# Designing a minibinder against a DUF2750 protein

The target is a bacterial DUF2750 domain-containing protein.

Target sequence: MQLEELKGKLALFKFAEEIRDDLPLFQLYKDEVWAVVTGIDDVGIWIENPSYELGVWWDDQGDLIPPNKQVKEKVKANILIPWRFIKAVMSVEDERFQKVKSKQLPGFQVYR

Starting binder: GADRVLELLDRFDRLVDESFEVINSGASPRELRRYIEEFKRRYQEIMRELAEELKTSDDKIFVILVMWSIKSDYDQVLGALEYWLKLLEKQ

Co-folded model of the target and the binder:
Amino acid sequence: MQLEELKGKLALFKFAEEIRDDLPLFQLYKDEVWAVVTGIDDVGIWIENPSYELGVWWDDQGDLIPPNKQVKEKVKANILIPWRFIKAVMSVEDERFQKVKSKQLPGFQVYR
Amino acid sequence: GADRVLELLDRFDRLVDESFEVINSGASPRELRRYIEEFKRRYQEIMRELAEELKTSDDKIFVILVMWSIKSDYDQVLGALEYWLKLLEKQ
């Protein structure tokens, strides 16, 4: 399989440990991620978080707004992961799996 | 069969949806800790049932891929729950 054949497909990513603490910024909480590939370029791979919650977490005083009082909307987000942070990619060609799984990327959104 | 595997996947998907609702509900750290233990228990029950399906399946590859995907999503959602617990405890 050529890399370009991954576009539009669900793949399993293993990310490098050095970006693990940055992943929650994109509402990814572990460095092993099933994600749909939305783009590939010289810098890296674009993956989708289909349920990114766009919201305001902090008030103008810097205090956390209680989650039940936050205004939030779900959006599709595309995240660029540079090649140097990708340890492995696995694609599964069973169409039943691709169809069933592609809608399942948990996320929790941040917006200001 | 395959219908049962898809039913178990759907059950896990609903568990994931519930986890987002709990995170977004304003749960206290105590309530969130309690939910995390229940979340783990329900995940283990789903995986146990999938393991039983695997023993008799005509399509073992599909069952394994579903179990792998559920485990990966479980790890993400558990990570999210634990992340929020730590954030709320720092208040």

Every structure and verdict here comes from computation rather than measurement.

## The binder's third helix and its neighbors

Q: What is the verdict on Ser69Ala: tighter, looser or the same binding?

A: About the same, by prediction. Alanine in the binder's third helix gives up serine's hydrogen bond to target Lys101 but still rests against that residue and Phe97, so the bond seems dispensable. The starting binder remains the template, the sequence each design builds on until one outranks it.

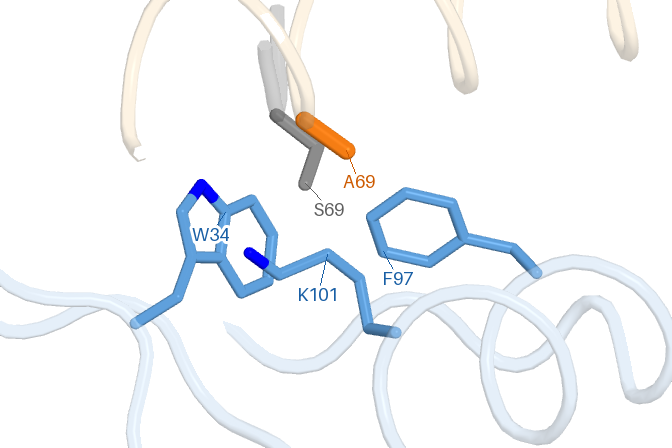
Ser69Ala, with the old side chain in gray, the new one in orange and target Trp34, Phe97 and Lys101 in blue. Each close-up shows one of several predicted models, with close polar atoms joined by dashes; the description keeps to bonds found in a majority of the models.

Q: Can I order Asn24His+Trp84Tyr without worrying about losing binding?

A: No, predicted binding drops. In the template, binder Asn24, in the first helix, hydrogen-bonds to target Lys72, while binder Trp84, in the third, lies against target Trp57 and Pro67. This design cannot be placed reliably on the target, so its contacts offer no explanation.

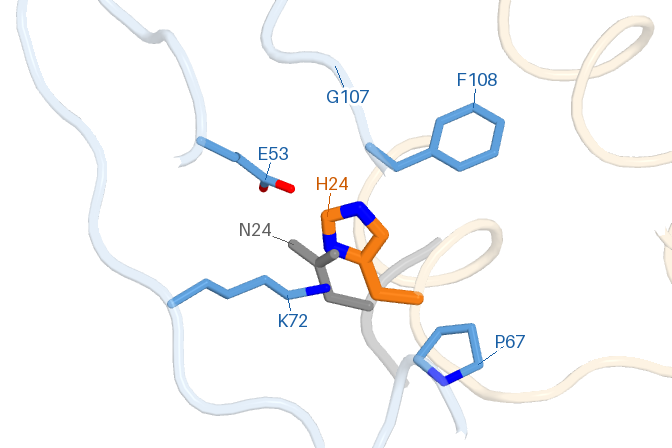
Asn24His near target Glu53, Pro67 and Lys72.

Q: Is Gln91Met deleterious to binding?

A: No, it is modelled as neutral. The binder's last residue keeps its contact with target Leu64 and adds Pro66, but some packing elsewhere disappears.

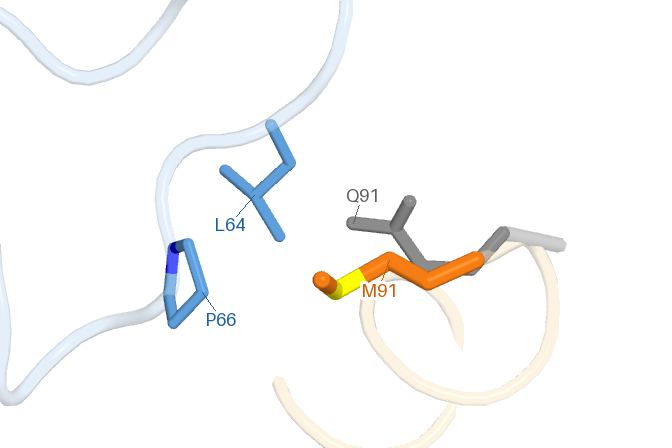
Gln91Met beside target Leu64 and Pro66.

Q: Does Trp84Tyr alone make binding tighter, looser or the same?

A: Looser, the prediction says. Tyrosine keeps target Pro67 but trades Trp57 for Tyr111. The larger tryptophan ring probably covers this hydrophobic patch better.

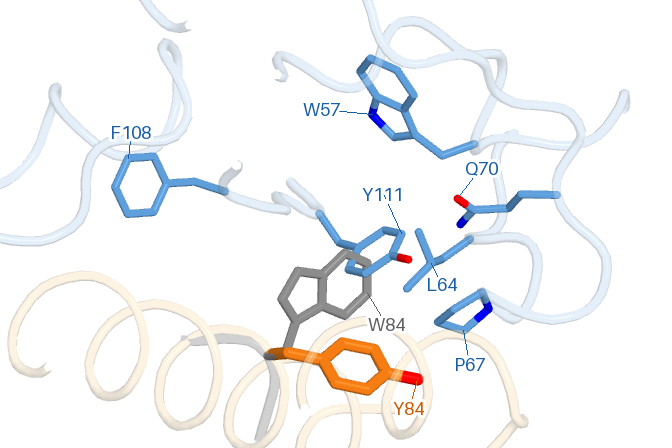
Trp84Tyr among target Trp57, Pro67 and Tyr111.

Q: Can I make Asp59Thr+Val66Ala without losing binding?

A: No, binding is expected to fall. Asp59, in a binder loop, forms a salt bridge with target Arg96 that uncharged threonine cannot replace. Binder position 66 only grazes target Phe97 either way. The lost charge pair is a plausible cause, though neither substitution is tested alone.

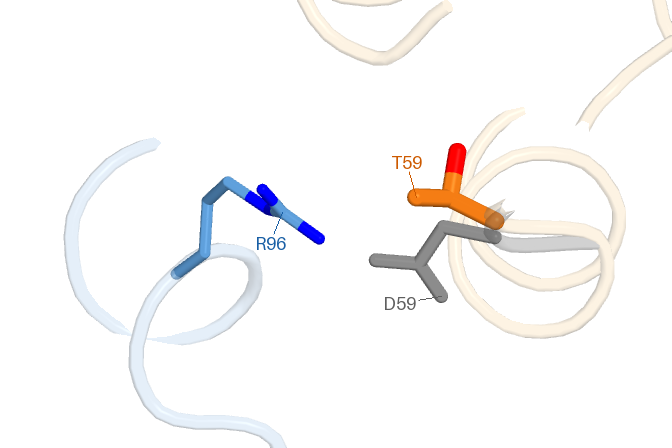
Asp59Thr next to target Arg96.

Q: Is Val77Phe+Trp84Met harmful to binding?

A: Yes, it is predicted to be harmful. Binder Val77 touches target Pro106, whereas phenylalanine finds no lasting partner. Methionine at 84, like tyrosine, exchanges target Trp57 for Tyr111. That fits a preference for tryptophan, but either substitution could contribute.

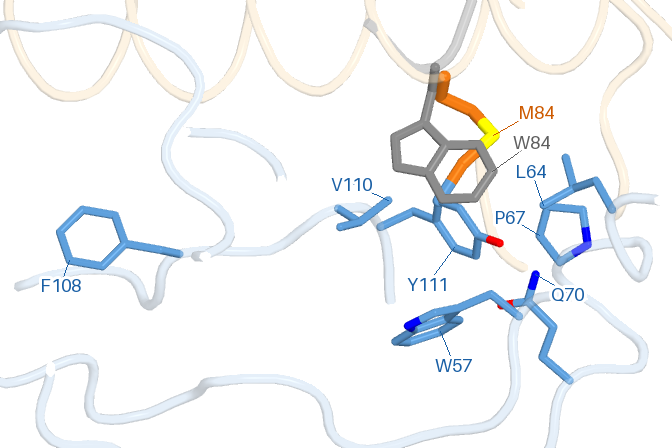
Trp84Met with target Trp57, Pro67 and Tyr111.

## Around the target's Glu32 and Glu53

Q: Tighter, looser or the same with Asp58Pro+Asp75Glu?

A: About the same, as computed. Binder loop position 58 makes no consistent target contact before or after. At 75, aspartate skims target Lys30, while the longer glutamate approaches the like-charged target Glu32 without evident cost.

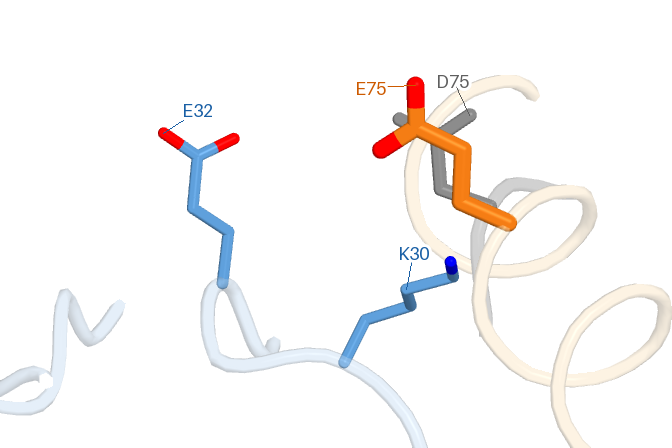
Asp75Glu near target Lys30 and Glu32.

Q: Can I order Ala80Lys without putting binding at risk?

A: Yes, predicted binding improves. Lysine preserves this third-helix position's contact with target Tyr29 and reaches target Glu53 to form a salt bridge. Its hydrocarbon stem and charged tip seem well matched to a ring with an acid nearby. This design becomes the template.

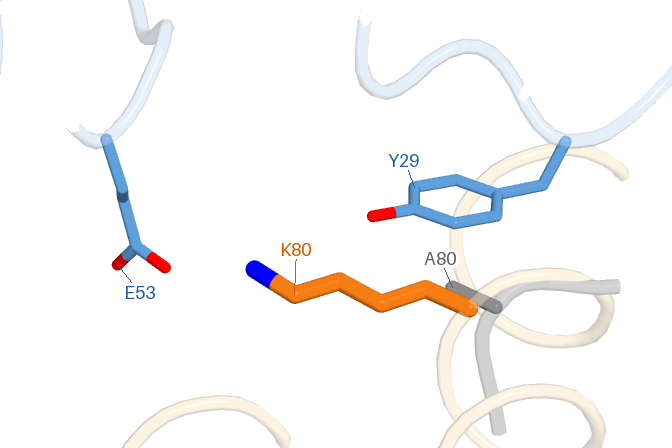
Ala80Lys with target Tyr29 and Glu53.

Q: Is Asn24Arg+Lys80Ala deleterious?

A: Yes, modelled binding weakens. The salt bridge to target Glu53 moves from binder position 80 to Arg24, and asparagine's hydrogen bond to target Lys72 goes. So does a bridge between binder Asp13 and target Arg112. Reaching the same acid from another helix apparently does not make up for these losses.

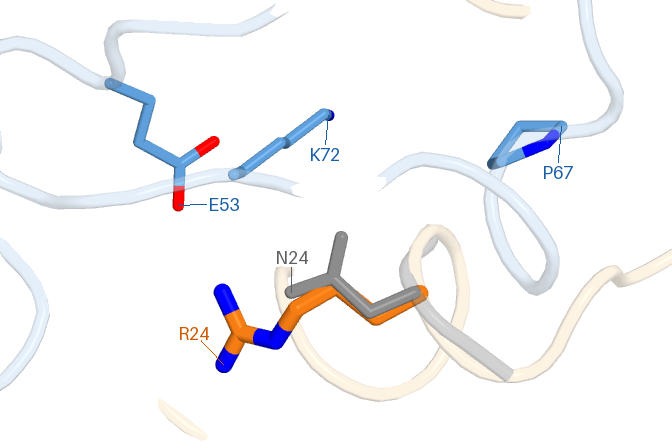
Asn24Arg beside target Glu53, Pro67 and Lys72.

Q: What is the verdict on Asn24His+Trp84Tyr with binder Lys80 in place?

A: Looser, by prediction. Histidine loses the hydrogen bond to target Lys72 and only brushes its surroundings. Tyrosine holds on to target Trp57 but lets go of Leu64 and Pro67. Tryptophan's advantage may therefore lie in spanning the patch, since touching Trp57 does not rescue this design.

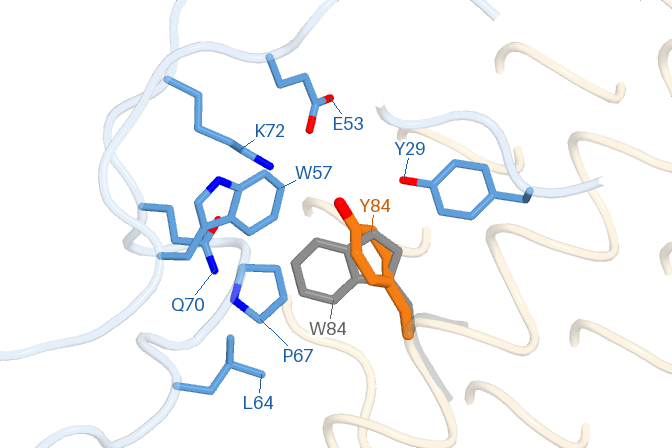
Trp84Tyr among target Trp57, Leu64 and Pro67.

## The target's strands and the binder's first helix

Q: Can I introduce Leu9Phe+Ser72Val without losing binding?

A: Yes, binding is expected to improve. Binder Ser72, midway along the third helix, hardly reaches target Glu32 and Trp34, whereas valine nestles against both, plus Leu12 and Val33. A branched nonpolar side chain plausibly fills this strand surface better. In the first helix, Phe9 makes firmer contact than leucine with target Val100 and adds Gln104. Both substitutions enter the template.

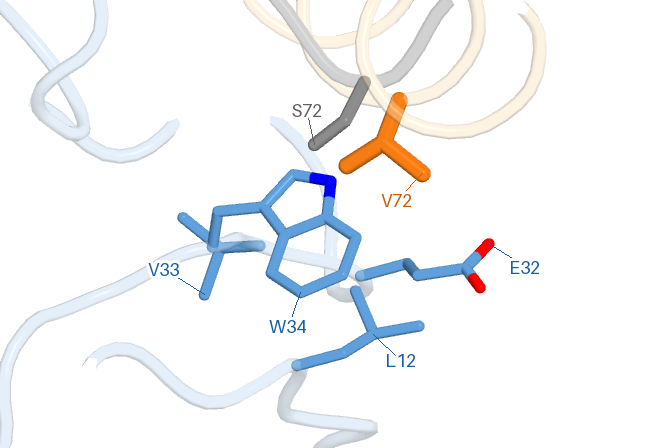
Ser72Val against target Leu12, Glu32, Val33 and Trp34.

Q: Does Phe9Leu+Val16Ala damage binding?

A: No, it is predicted to be neutral. Leucine retreats to a glancing contact with target Val100, and binder position 16 has no regular target partner as either residue. Giving up Phe9 costs little here, which suggests that Val72 supplies most of the preceding gain. The template keeps Phe9.

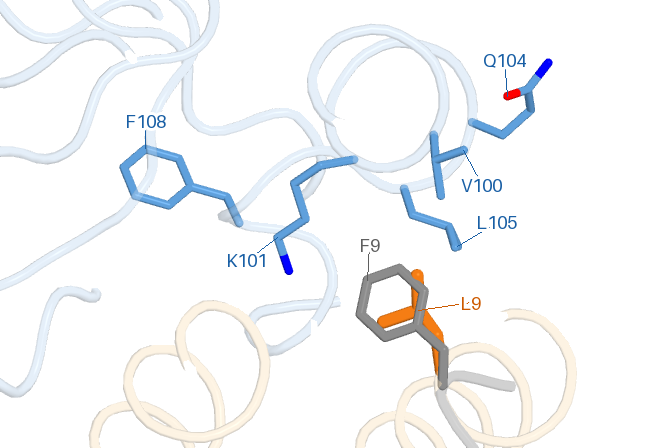
Phe9Leu near target Val100 and Gln104.

Q: Is binding tighter, looser or the same with Val16Ala+Asp75Glu?

A: Much the same in the prediction. Binder position 16 still does not engage the target, and either acid at 75 merely grazes target Lys30. Both positions look peripheral.

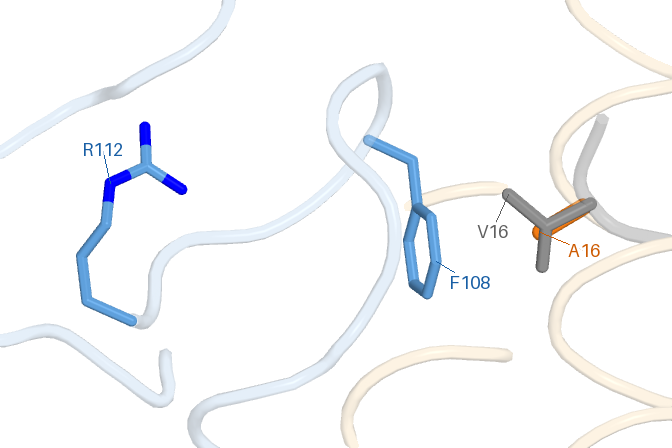
Val16Ala with target Phe108 and Arg112.

Q: Can I order Asp17Tyr+Val72Glu and expect to keep binding?

A: No, computed binding drops. Binder position 17 stays at the fringe of target Arg112. Glutamate at 72 loses valine's contacts with target Leu12 and Val33 and brings a negative charge close to target Glu32. Poorer packing and repulsion there are the likeliest explanation.

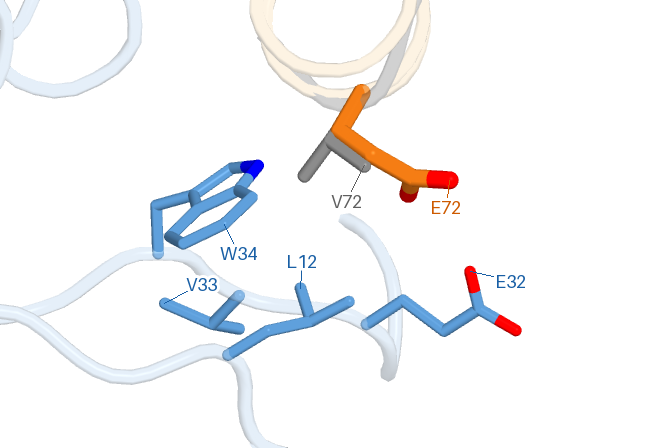
Val72Glu against target Leu12, Glu32, Val33 and Trp34.

## The patches around target Pro67 and Val100

Q: Is Asp17Gln+Trp84Tyr deleterious to binding?

A: Yes, according to the prediction. Binder Gln17 gains a contact with target Leu105, but Tyr84 leaves the target's Trp57, Leu64 and Pro67 and only skims Tyr29. Nearby binder Leu87 and Leu88 lose contacts with the same patch. Gains along the first helix apparently cannot compensate.

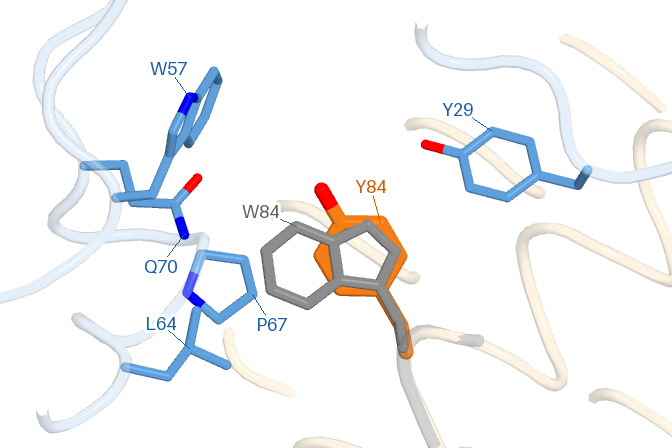
Trp84Tyr with target Tyr29, Trp57, Leu64 and Pro67.

Q: Tighter, looser or the same with Phe9Leu+Lys80Ala?

A: Looser, as modelled. Leucine keeps target Gln104 and loses Val100, but that substitution is tolerated alongside Val16Ala, so suspicion falls on Lys80Ala. The contacts do not settle why: both lysine and alanine touch target Tyr29, and this template's structure lacks the salt bridge to target Glu53.

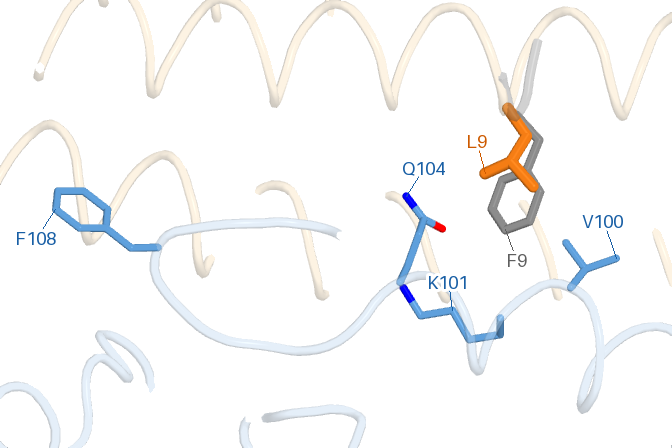
Phe9Leu beside target Val100, Lys101 and Gln104.

Q: Can I make Asn24Arg+Asp73Trp without sacrificing binding?

A: No, binding is predicted to decline. Arginine gains a salt bridge to target Glu53 and a backbone hydrogen bond to Asn68, but loses the bond to target Lys72 and approaches the positively charged Lys74. At binder position 73, tryptophan exchanges a salt bridge with target Lys101 for contact with Pro106. Either trade could be responsible.

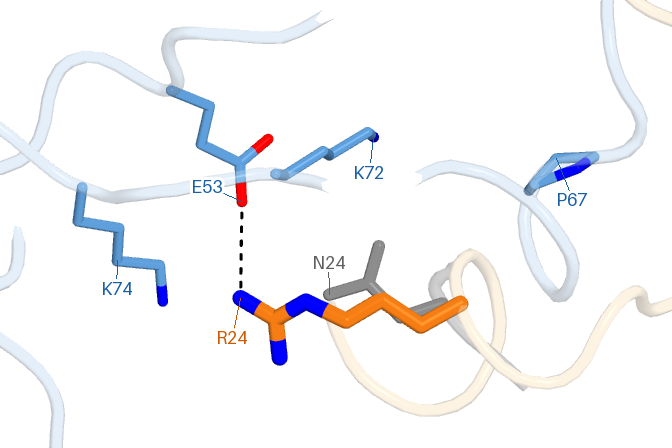
Asn24Arg among target Glu53, Lys72 and Lys74.

Q: Does Ile23Thr+Leu88Ala hurt binding?

A: Yes, it is computed to be deleterious. Binder position 23 has only marginal contact with target Pro67 either way. Leu88, near the binder's end, leans on that proline, and alanine seems too short to do so. Binder Leu87 and Gln91 also lose contacts, suggesting that this end loosens, although Thr23 may play a part.

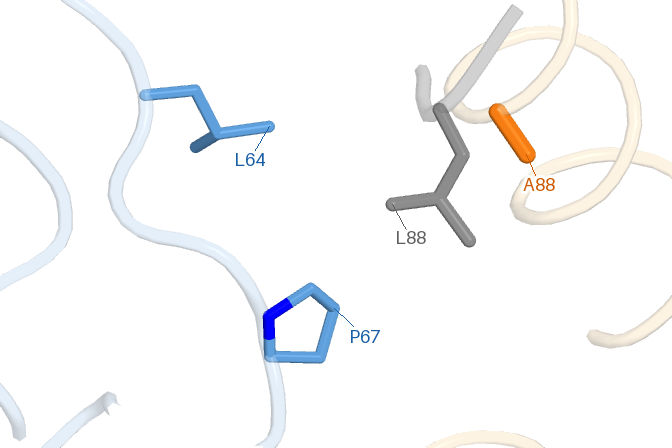
Leu88Ala near target Leu64 and Pro67.

Q: What is the verdict on Ile61Val+Ser69Phe: tighter, looser or the same?

A: Tighter, by prediction. Binder position 61 only brushes target Asp94 before and after. Phenylalanine at 69 drops serine's hydrogen bond to target Lys101, keeps Phe97 and adds Leu10, Trp34 and Val100. The ring probably fills hydrophobic space that both serine and alanine leave open, though it is not tested alone. Elsewhere, binder Asn24 and Lys80 engage target Glu53, while binder Asp73 loses its bridge to target Lys101. Both substitutions are carried forward.

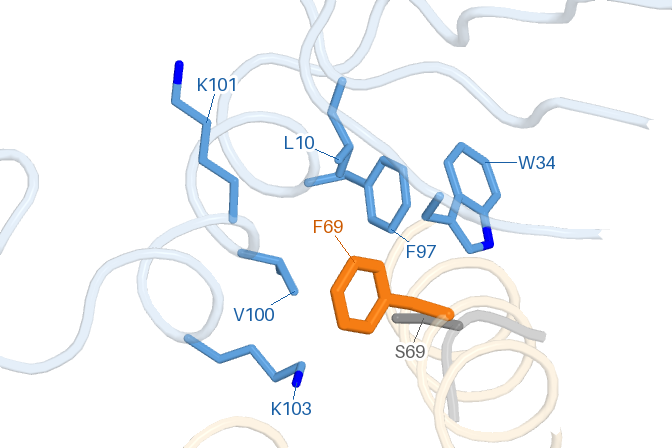
Ser69Phe among target Leu10, Trp34, Phe97 and Val100.

## The whole interface

The best design overall carries Leu9Phe+Ile61Val+Ser69Phe+Ser72Val+Ala80Lys. It ranks far above the starting binder in the predictions, and its interface is modelled with confidence.

Final binder: GADRVLELFDRFDRLVDESFEVINSGASPRELRRYIEEFKRRYQEIMRELAEELKTSDDKVFVILVMWFIKVDYDQVLGKLEYWLKLLEKQ

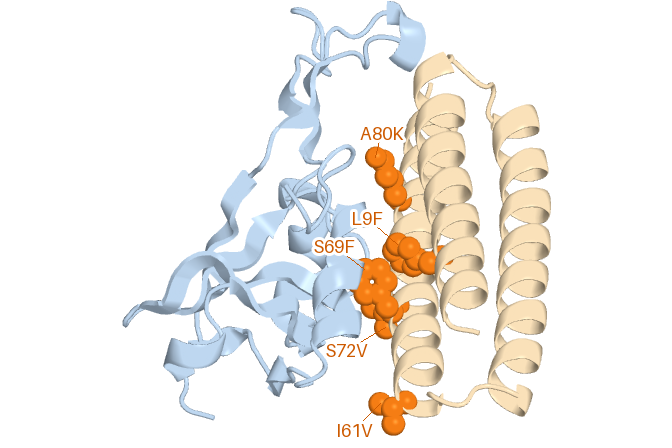
The final complex, with the target in pale blue, the binder in pale orange and the side chains that differ from the start as orange spheres.

The predictions favor a binder whose third helix carries most of the interface. At its center, they prefer a compact nonpolar valine at 72 against the target's strands and, probably, a large aromatic at 69 between target Trp34 and Phe97. Binder Phe62, Leu65, Trp68 and Tyr83 extend the packing, and Gln76 hydrogen-bonds to the target backbone, although no design varies these positions.

Toward the helix's end, the favored residues are lysine at 80, within reach of target Glu53, and tryptophan at 84, spanning target Trp57, Leu64 and Pro67. Evidence from paired substitutions also supports keeping leucine at 88 against target Pro67, a neutral hydrogen-bonding asparagine at 24 beside target Lys72, and an acid at 59 facing target Arg96. Binder positions 9, 16, 58, 75 and 91 appear more forgiving.

The changes to avoid, on these predictions, are tyrosine or methionine at 84, a negative charge at 72, histidine or arginine at 24, and trimming 80 or 88 to alanine, bearing in mind that several are seen only alongside another substitution.